The target was a carboxymuconolactone decarboxylase-like domain-containing protein from Bacteroidota.

Target sequence: METTLNFEIKTSENAPAASQSILAAAKKAYGFAPNLLGLMGNHPALLHAYWEGDNFLAKNSVLTPIERQVAFLSASYENNCHYCMAAHSTIGQMTKVPQDVIDALREGTTIPNAKLEALSQYVKATTVKRGRVSEEDIQNFLSAGFTQESMLEVITIVGFKVFTNYINYLAQTPVDAAFQANAWTPRS

Its site was mostly helical and chemically mixed, with aromatic residues such as Y30, F32 and Y50, aliphatic ones such as I91 and M94, and charged ones such as D54, K59 and K96. The binder was a 63-residue minibinder with two helices and a C-terminal loop.

Starting binder: DDDDDDDDDDLNQKLIALIFKLLELLAANPDGGDTDTRKILQKLKQIKMEEMDENGIVVDIII

This is the structural model for those sequences.
């Protein structure tokens, strides 16, 4: 980044007032406030949209926890996000995503599970085509056993990864120590 | 049930925070993260994931 941009990583003590409770809640929930959330905290509307939306999704998802991590990694791979690739690799390990699946997602190779591969391809198509998926994209996804509601959840996931992947590039978000074992180098 | 969610959420939060703290300590001391420390962390992660999966708690990490 050659710009003069300098977003400060905010805390529950120095963030805009409307961001402080979320940053405190994250620290309580995880033992630290992830740098991503501290950066989003510079603009409370971004932080609230992401935090509240993703919390609601986690409790109301029609995808399994493994499937959600596959989707997060698929969108983040296409958006080339160093931070989210590291974070979701780590969370994927914690949520029992098989390591060979994580490795394939990180390398951009075929996932050795047909249903997860179909999910990943649909998420990638949604991301790259900016929602304008083809009839073939749709048919491949449905044929793998996903539903029309799953298609809407993919929109939700891709949207949340726009919030996270875009700020992480713009702010060059430092990868938190907890995620550093899974550091990931963006493609040139 | 909603009444049980608070107790499960508190335990889940404490365990997740412990796992992240151990990951942070290993990152801060990459050479000193000896084989025993890494084995303990891997066992703790595996044990927690098995317990969380059985209880359906794994879904609450928002990053």
């Amino acid at each position: 980044m050659e710009t003069t941009l300098n977003f400060e990583i905010k805390t529950s003590e120095n963030a805009p007032a409307a961001s402080q409770s979320i940053l405190a809640a994250a620290k309580k929930a995880y033992g630290f406030a992830p740098n991503l959330l501290g950066l989003m905290g510079n603009h409370p509307a971004l932080l609230h949209a992401y935090w509240e939306g993703d919390n609601f999704l986690a409790k109301n998802s029609v995808l399994t926890p493994i499937e959600r991590q596959v989707a997060f990694l698929s969108a983040s791979y296409e958006n080339n996000c160093h931070y989210c690739m590291a974070a979701h690799s780590t969370i994927g390990q914690m949520t029992k995503v098989p390591q060979d699946v994580i490795d394939a997602l990180r390398e951009g190779t075929t996932i050795p599970n047909a249903k997860l591969e179909a999910l990943s391809q649909y998420v990638k198509a949604t991301t790259v085509k900016r929602g304008r998926v083809s009839e073939e994209d749709i048919q491949n996804f449905l044929s793998a056993g996903f539903t029309q509601e799953s298609m809407l959840e993919v929109i939700t996931i891709v949207g949340f990864k726009v919030f996270t992947n875009y700020i992480n590039y713009l702010a060059q978000t430092p990868v938190d120590a907890a995620f550093q074992a899974n550091a990931w180098t963006p493609r040139s | 049930d909603d009444d049980d969610d608070d107790d499960d959420d508190d335990l889940n939060q404490k365990l997740i925070a412990l796992i992240f703290k151990l990951l942070e300590l290993l990152a801060a001391n990459p050479d000193g993260g000896d084989t025993d420390t890494r084995k303990i962390l891997q066992k703790l992660k595996q044990i927690k994931m098995e317990e969380m999966d059985e209880n359906g708690i794994v879904v609450d990490i928002i990053i």

All structures and outcomes here were predicted by a model, and none was tested experimentally. Each round applied several swaps to the baseline, the best design up to that point. The starting design served first, although it could not be placed reliably on the target.

Round 1 swapped I to M at position 16 and E to V at 24, in the binder's first helix, and D to F at 60, in the loop. None had known contacts. There was reason to expect weaker binding. The variant also lacked a reliable pose, so no contact explained the loss.

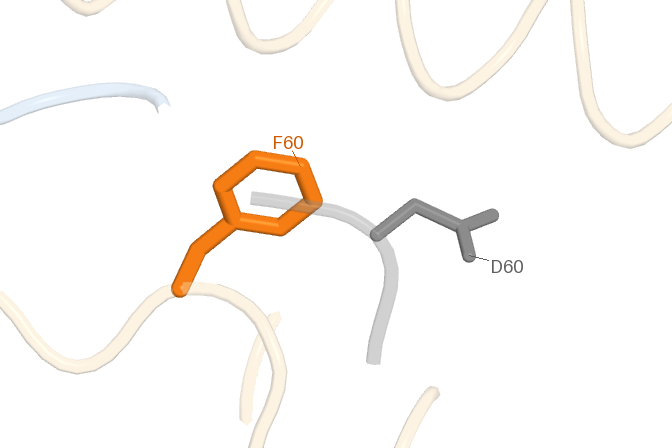
D to F at 60, with the old binder laid onto the new pose and no target residue near enough to draw; close-ups show old side chains gray, new ones orange and target residues blue. Each close-up shows one of several predicted models, with close polar atoms joined by dashes; only those that persist from model to model count as bonds in the text.

Round 2 changed I to E at 16, F to Y at 20 and A to S at 27 in the first helix, and V to I at 59 in the loop. As a result, predicted affinity decreased. Placement stayed uncertain, though a more polar helix may have offered less surface to bury.

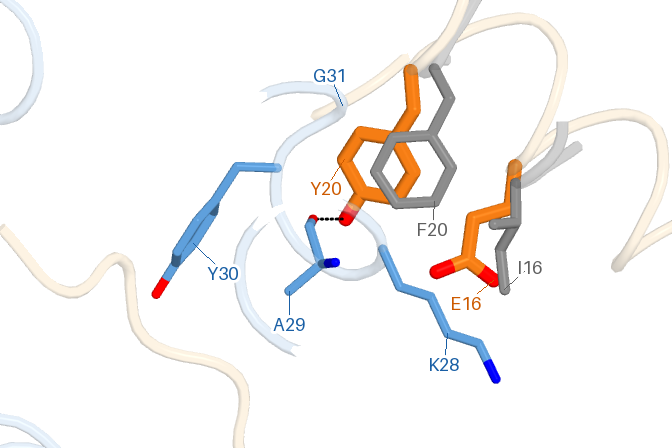
F to Y at 20 and I to E at 16 near target K28, A29, Y30 and G31, with the old binder laid onto the new pose.

Round 3 paired F to Y at 20 with I to M at loop position 62. Against the baseline, this lowered computed affinity. With no trustworthy pose, neither the added hydroxyl nor the flexible methionine could be blamed.

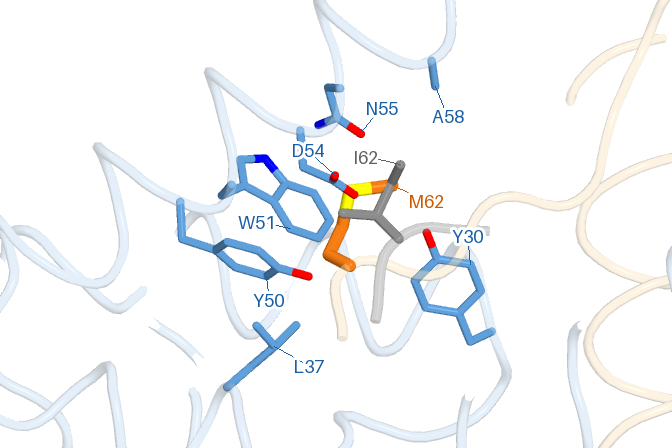
I to M at 62 near target Y30, Y50, W51 and D54.

Round 4 swapped I to V at 16, A to P at 27, D to F at 60 and I to Y at 63. The modelled interaction lost strength. No pose emerged, but proline disrupts helical hydrogen bonding and was one plausible cost.

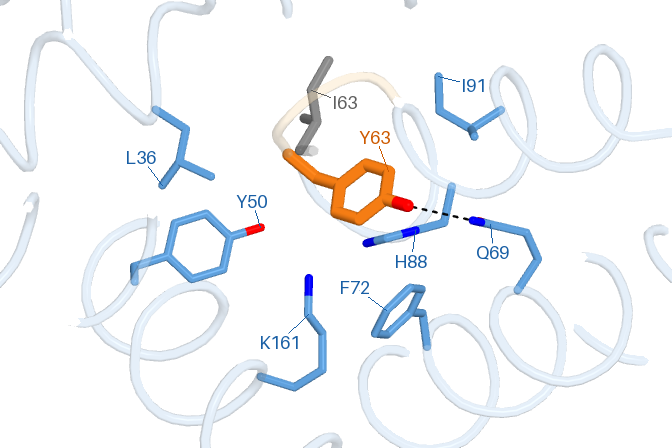
I to Y at 63 near target L36, Y50, H88 and K161.

Round 5 made F to L at 20, E to F at 50 in the second helix, I to M at 62 and I to P at 63. Binding was expected to weaken. The binder's position remained unresolved, as did the cause.

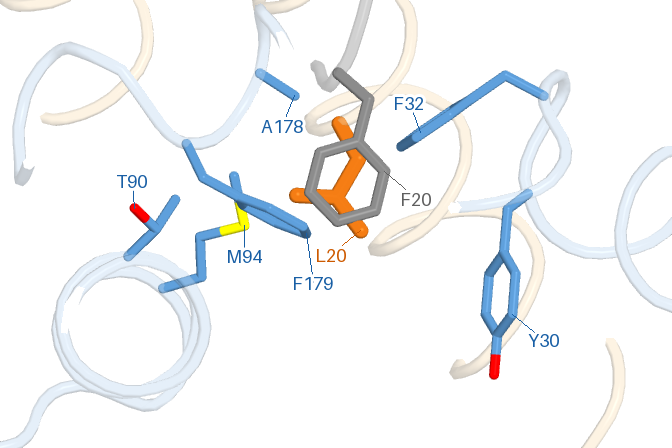
F to L at 20 near target Y30, F32, M94 and F179.

Round 6 changed Q to K at 13 and E to Q at 24 in the first helix, and I to V at 63. Predicted affinity roughly held. These mild swaps produced no dependable pose, and the baseline stayed.

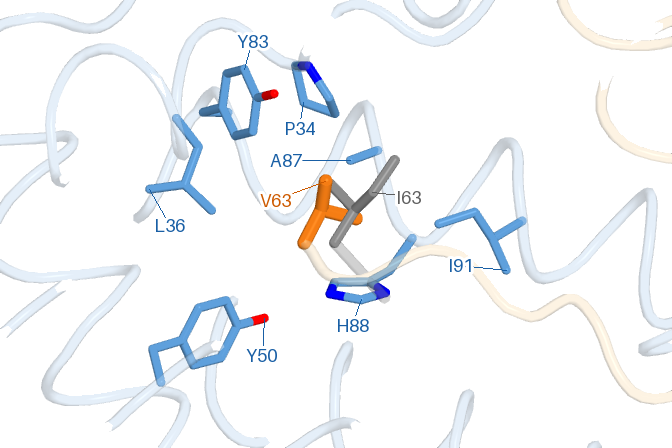
I to V at 63 near target P34, L36, Y50 and A87.

Round 7 swapped L to K at 23, A to E at 27, D to S at 53 in the second helix and V to I at 58 in the loop. Relative to the baseline, this lowered computed affinity. Charging two nonpolar helix positions may have hurt, but there were no reliable contacts to check.

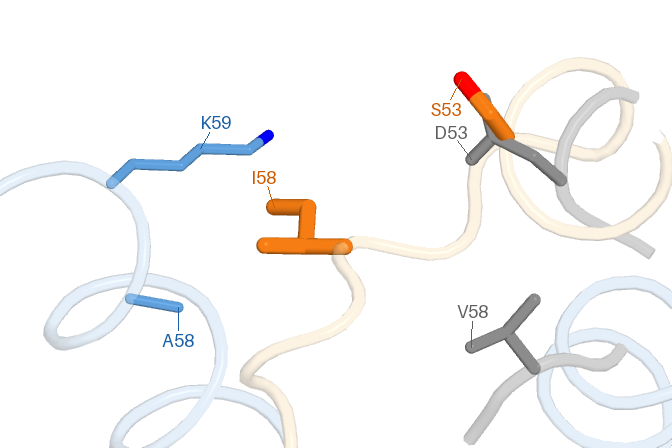
V to I at 58 and D to S at 53 with target A58 and K59, the old binder laid onto the new pose.

Round 8 combined F to L at 20, A to L at 27 and D to T at 53. The modelled interaction lost strength, again without a settled pose. Every variant lacking the binder's F20 had so far fared worse, though always with other swaps present.

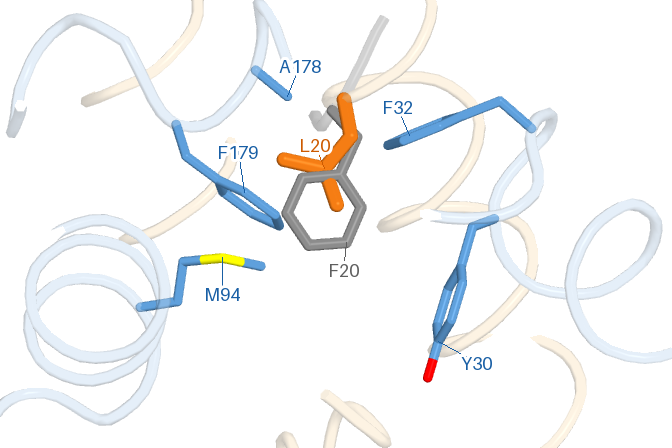
F to L at 20 near target Y30, F32, A178 and F179.

Round 9 paired Q to K at 13 with I to V at 62, neither with established contacts. There was reason to expect binding about as strong as before, and the baseline stayed. A pose did appear, however. Binder K13 rested on target A29, while binder V62 lay against target Y50, W51, D54 and N55 and made a backbone hydrogen bond to Y30. A clearer pose did not in itself mean higher predicted affinity.

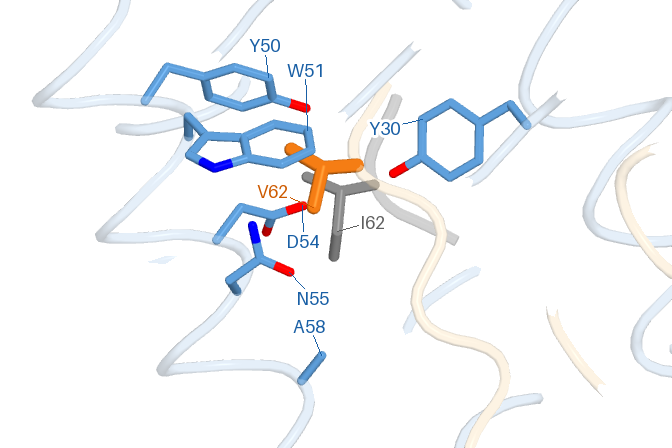
I to V at 62 near target Y30, Y50, W51, D54 and N55.

Round 10 changed L to F at 23 and M to T at 49, one in each helix of the still unplaced baseline. Computed affinity roughly held, and neither swap was kept. No convincing pose showed why.

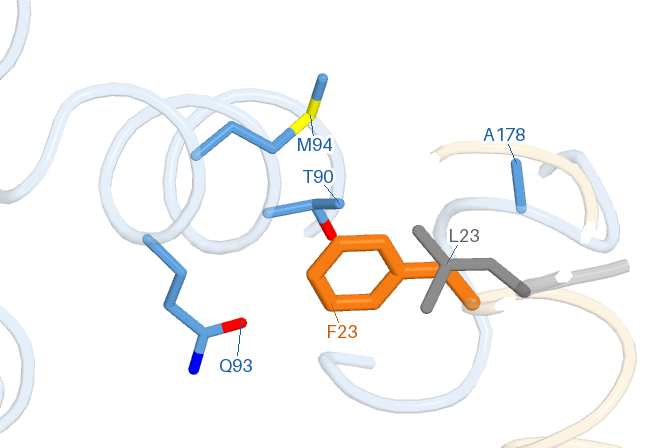
L to F at 23 near target T90, Q93, M94 and A178.

Round 11 swapped I to V at 16, E to D at 50 and I to V at 63, all without known partners. This raised predicted affinity, and all three swaps entered the baseline. Binder V16 only grazed target A29, and D50 had no lasting contact. Binder V63 nestled against target P34, L36 and A87, with backbone hydrogen bonds to Y50 and K161. A compact terminal side chain plausibly suited that hydrophobic spot, but the same swap had brought no gain in round 6, so the credit belonged to the combination.

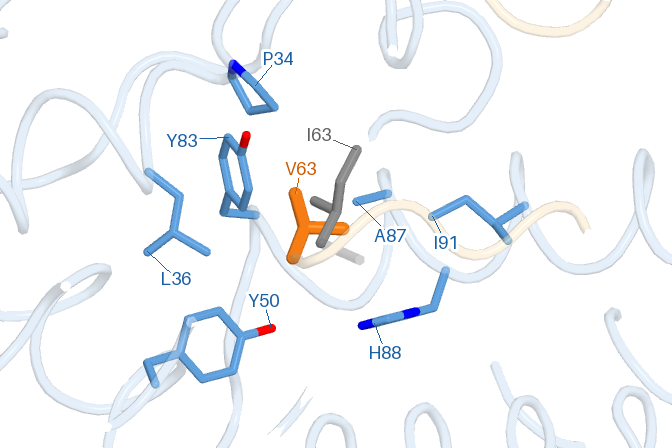
I to V at 63 among target P34, L36, Y50 and A87.

Round 12 made F to M at 20 and E to D at 24. Binder F20 had packed against target Y30, F32, M94, A178 and F179, and E24 against A177. The modelled interaction lost strength, and the pose became unreliable. Methionine probably could not replace a flat ring in that aromatic cluster, although the shorter acid may also have mattered.

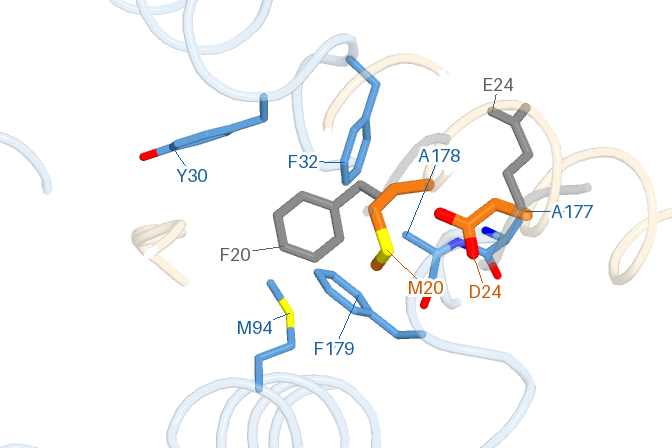
F to M at 20 and E to D at 24 near target Y30, F32, A177 and F179.

Round 13 swapped I to R at 40, in the second helix, and I to V at 62. Binder I40 had no steady partner, while I62 touched target Y50, W51, D54 and N55 and hydrogen-bonded through its backbone to Y30. There was reason to expect much stronger binding, and both swaps were carried forward.

R40 also stayed free of the target, and V62 kept all but the N55 contact. Binder A27, M52 and D53 newly reached target A177, M94 and K96, respectively, while V63 left L36. The binder may have seated itself better overall, but neither swap was isolated, and valine at 62 had given no gain in round 9.

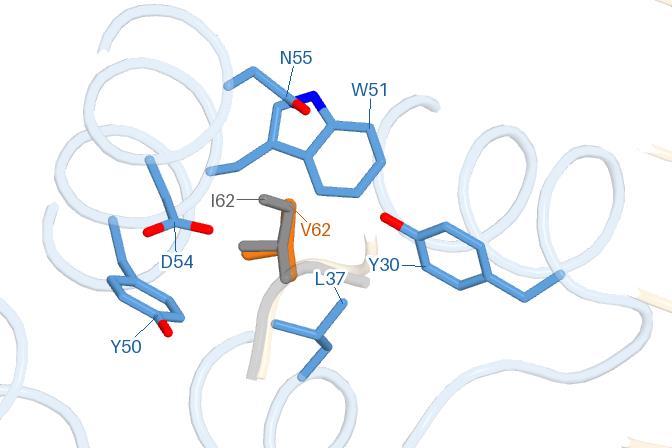
I to V at 62 beside target Y30, Y50, W51 and D54.

Round 14 changed N to G at 12, K to Y at 48, M to I at 49 and D to R at 60. The first two had no steady contacts, while M49 touched target M94 and D60 touched target A58. Predicted affinity increased, and all four swaps joined the baseline.

G12 and Y48 remained unengaged, but I49 met both M94 and K96 of the target. Binder D53 gained a salt bridge to K96, E24 reached A178, and M52 left M94. Better pairing around K96 could explain the gain. Binder R60 lay against target K59 despite their like charges, so its own contribution was unclear.

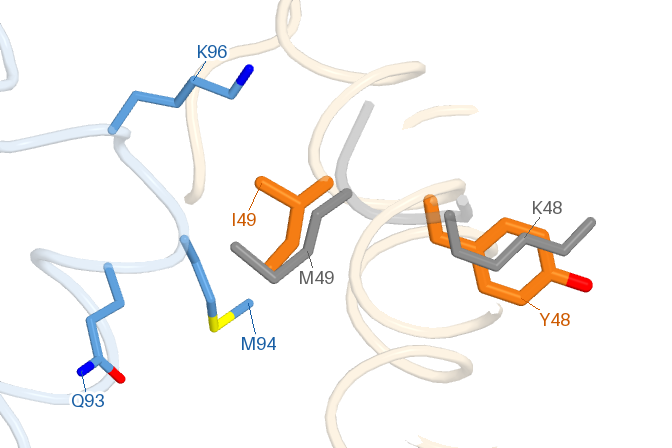
M to I at 49 and K to Y at 48 near target Q93, M94 and K96.

Round 15 swapped I to W at 49 and D to E at 53. Both old residues touched target K96, D53 through a salt bridge, and I49 also touched M94. Against the baseline, this lowered computed affinity. W49 now met target Q93 and M94, and E53 touched K96 without the bridge. A second bridge, from binder D50 to K96, vanished too, as did the contacts of binder E24 with A178 and R60 with K59. The larger side chains probably upset the charge pairing.

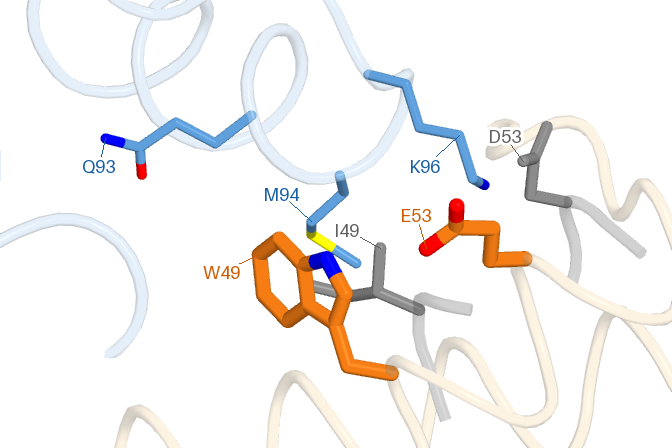
I to W at 49 and D to E at 53 near target Q93, M94 and K96.

Round 16 made F to N at 20, D to N at 50, M to Q at 52 and I to R at 61. F20 had filled the aromatic cluster, D50 had paired with target K96, M52 had no steady partner, and I61 had rested on target Y30 and I91. The modelled interaction lost a great deal of strength, and no credible pose remained. Making two hydrophobic contacts polar while neutralizing a bridging acid likely removed several supports at once.

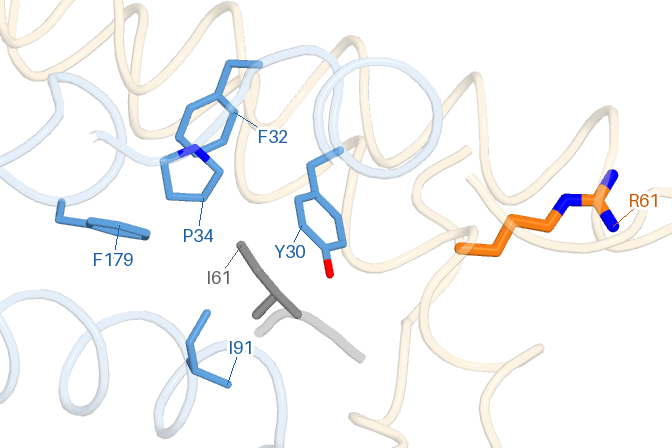
I to R at 61 near target Y30, F32, I91 and F179, with the variant laid onto the earlier design's pose.

Round 17 changed E to N at 24, D to A at 53, I to F at 61 and V to F at 62. In the target, E24 had touched A177 and A178, D53 had bridged to K96, I61 had met Y30 and I91, and V62 had met Y30, Y50, W51 and D54. Binding was expected to be far weaker.

Yet new contacts formed. F61 added target F32, P34 and F179, N24 hydrogen-bonded to the A178 backbone, and the backbones of binder R60 and V63 bonded to Y30 and H88. However, A53 could not form a salt bridge, F62 lost Y50 and its bond to Y30, and binder A17 left Y30. Adjacent rings may have forced the loop into a poorer fit.

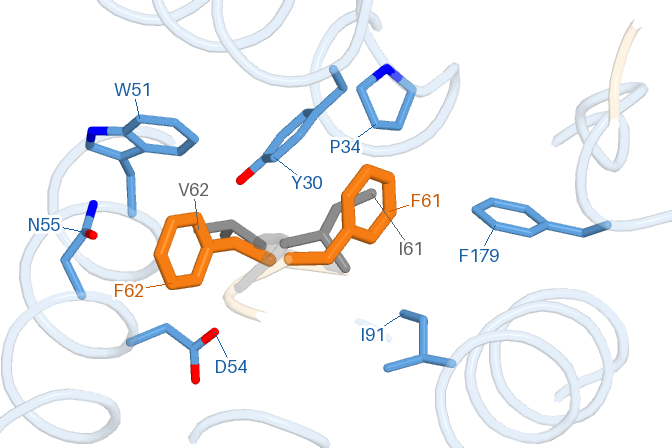
V to F at 62 and I to F at 61 near target Y30, P34, W51 and F179.

Round 18 swapped L to Q at 23, E to F at 24 and R to Y at 60. L23 had touched target A178, E24 both A177 and A178, and R60 K59. Predicted affinity decreased sharply. Q23 added a hydrogen bond to the A178 backbone, F24 reached target F32, and Y60 left K59 for target A58 and R68, hydrogen-bonding to the A58 backbone. These contacts did not explain the fall, though binder A17 again left Y30, perhaps because the helix shifted.

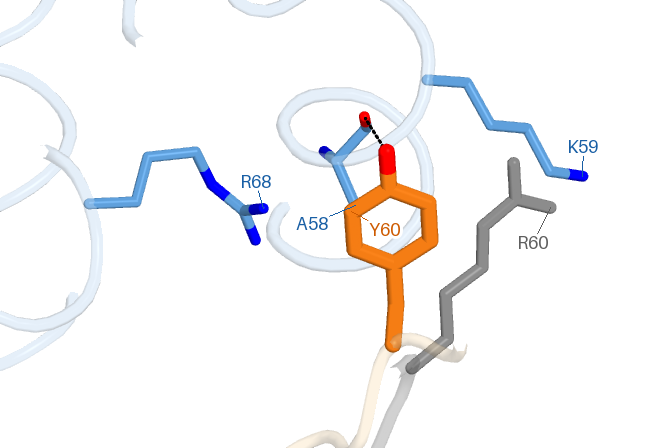
R to Y at 60 near target A58, K59 and R68.

The best design overall came from round 14 and carried the swaps of rounds 11, 13 and 14. It had a confidently modelled interface and was predicted to bind far better than the start.

Final binder: DDDDDDDDDDLGQKLVALIFKLLELLAANPDGGDTDTRKRLQKLKQIYIDEMDENGIVVRIVV

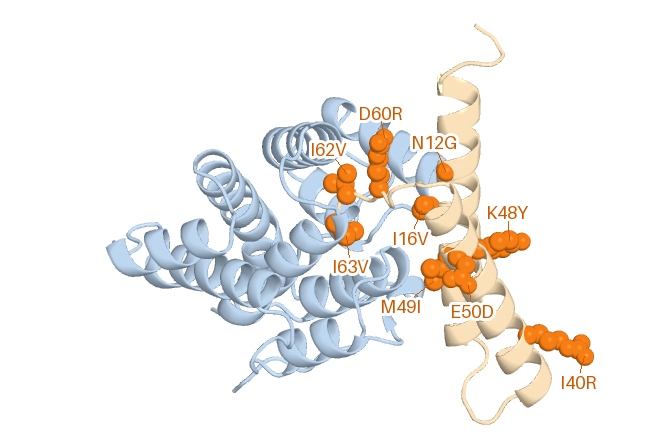
The whole final complex, with the target pale blue, the binder pale orange and side chains that differ from the start as orange spheres.

Because swaps always came in groups, the lessons were inferences. In the first helix, the predictions favored phenylalanine at 20 amid target Y30, F32, M94 and F179, supported by nonpolar A17, I19, L23 and A27. In the second, they favored isoleucine at 49 against target M94 and K96, with short acids at 50 and 53 pairing with K96. In the loop, they favored compact branched side chains: V59 and I61 on target I91, V62 beside Y50 and W51, and V63 against P34, A87 and F179, with backbone hydrogen bonds from the last two.

The predictions argued against replacing F20, putting polar residues at 23 or 61, lengthening or neutralizing the acid at 53, and placing bulky rings at 49, 61 or 62, even when those rings reached new target residues.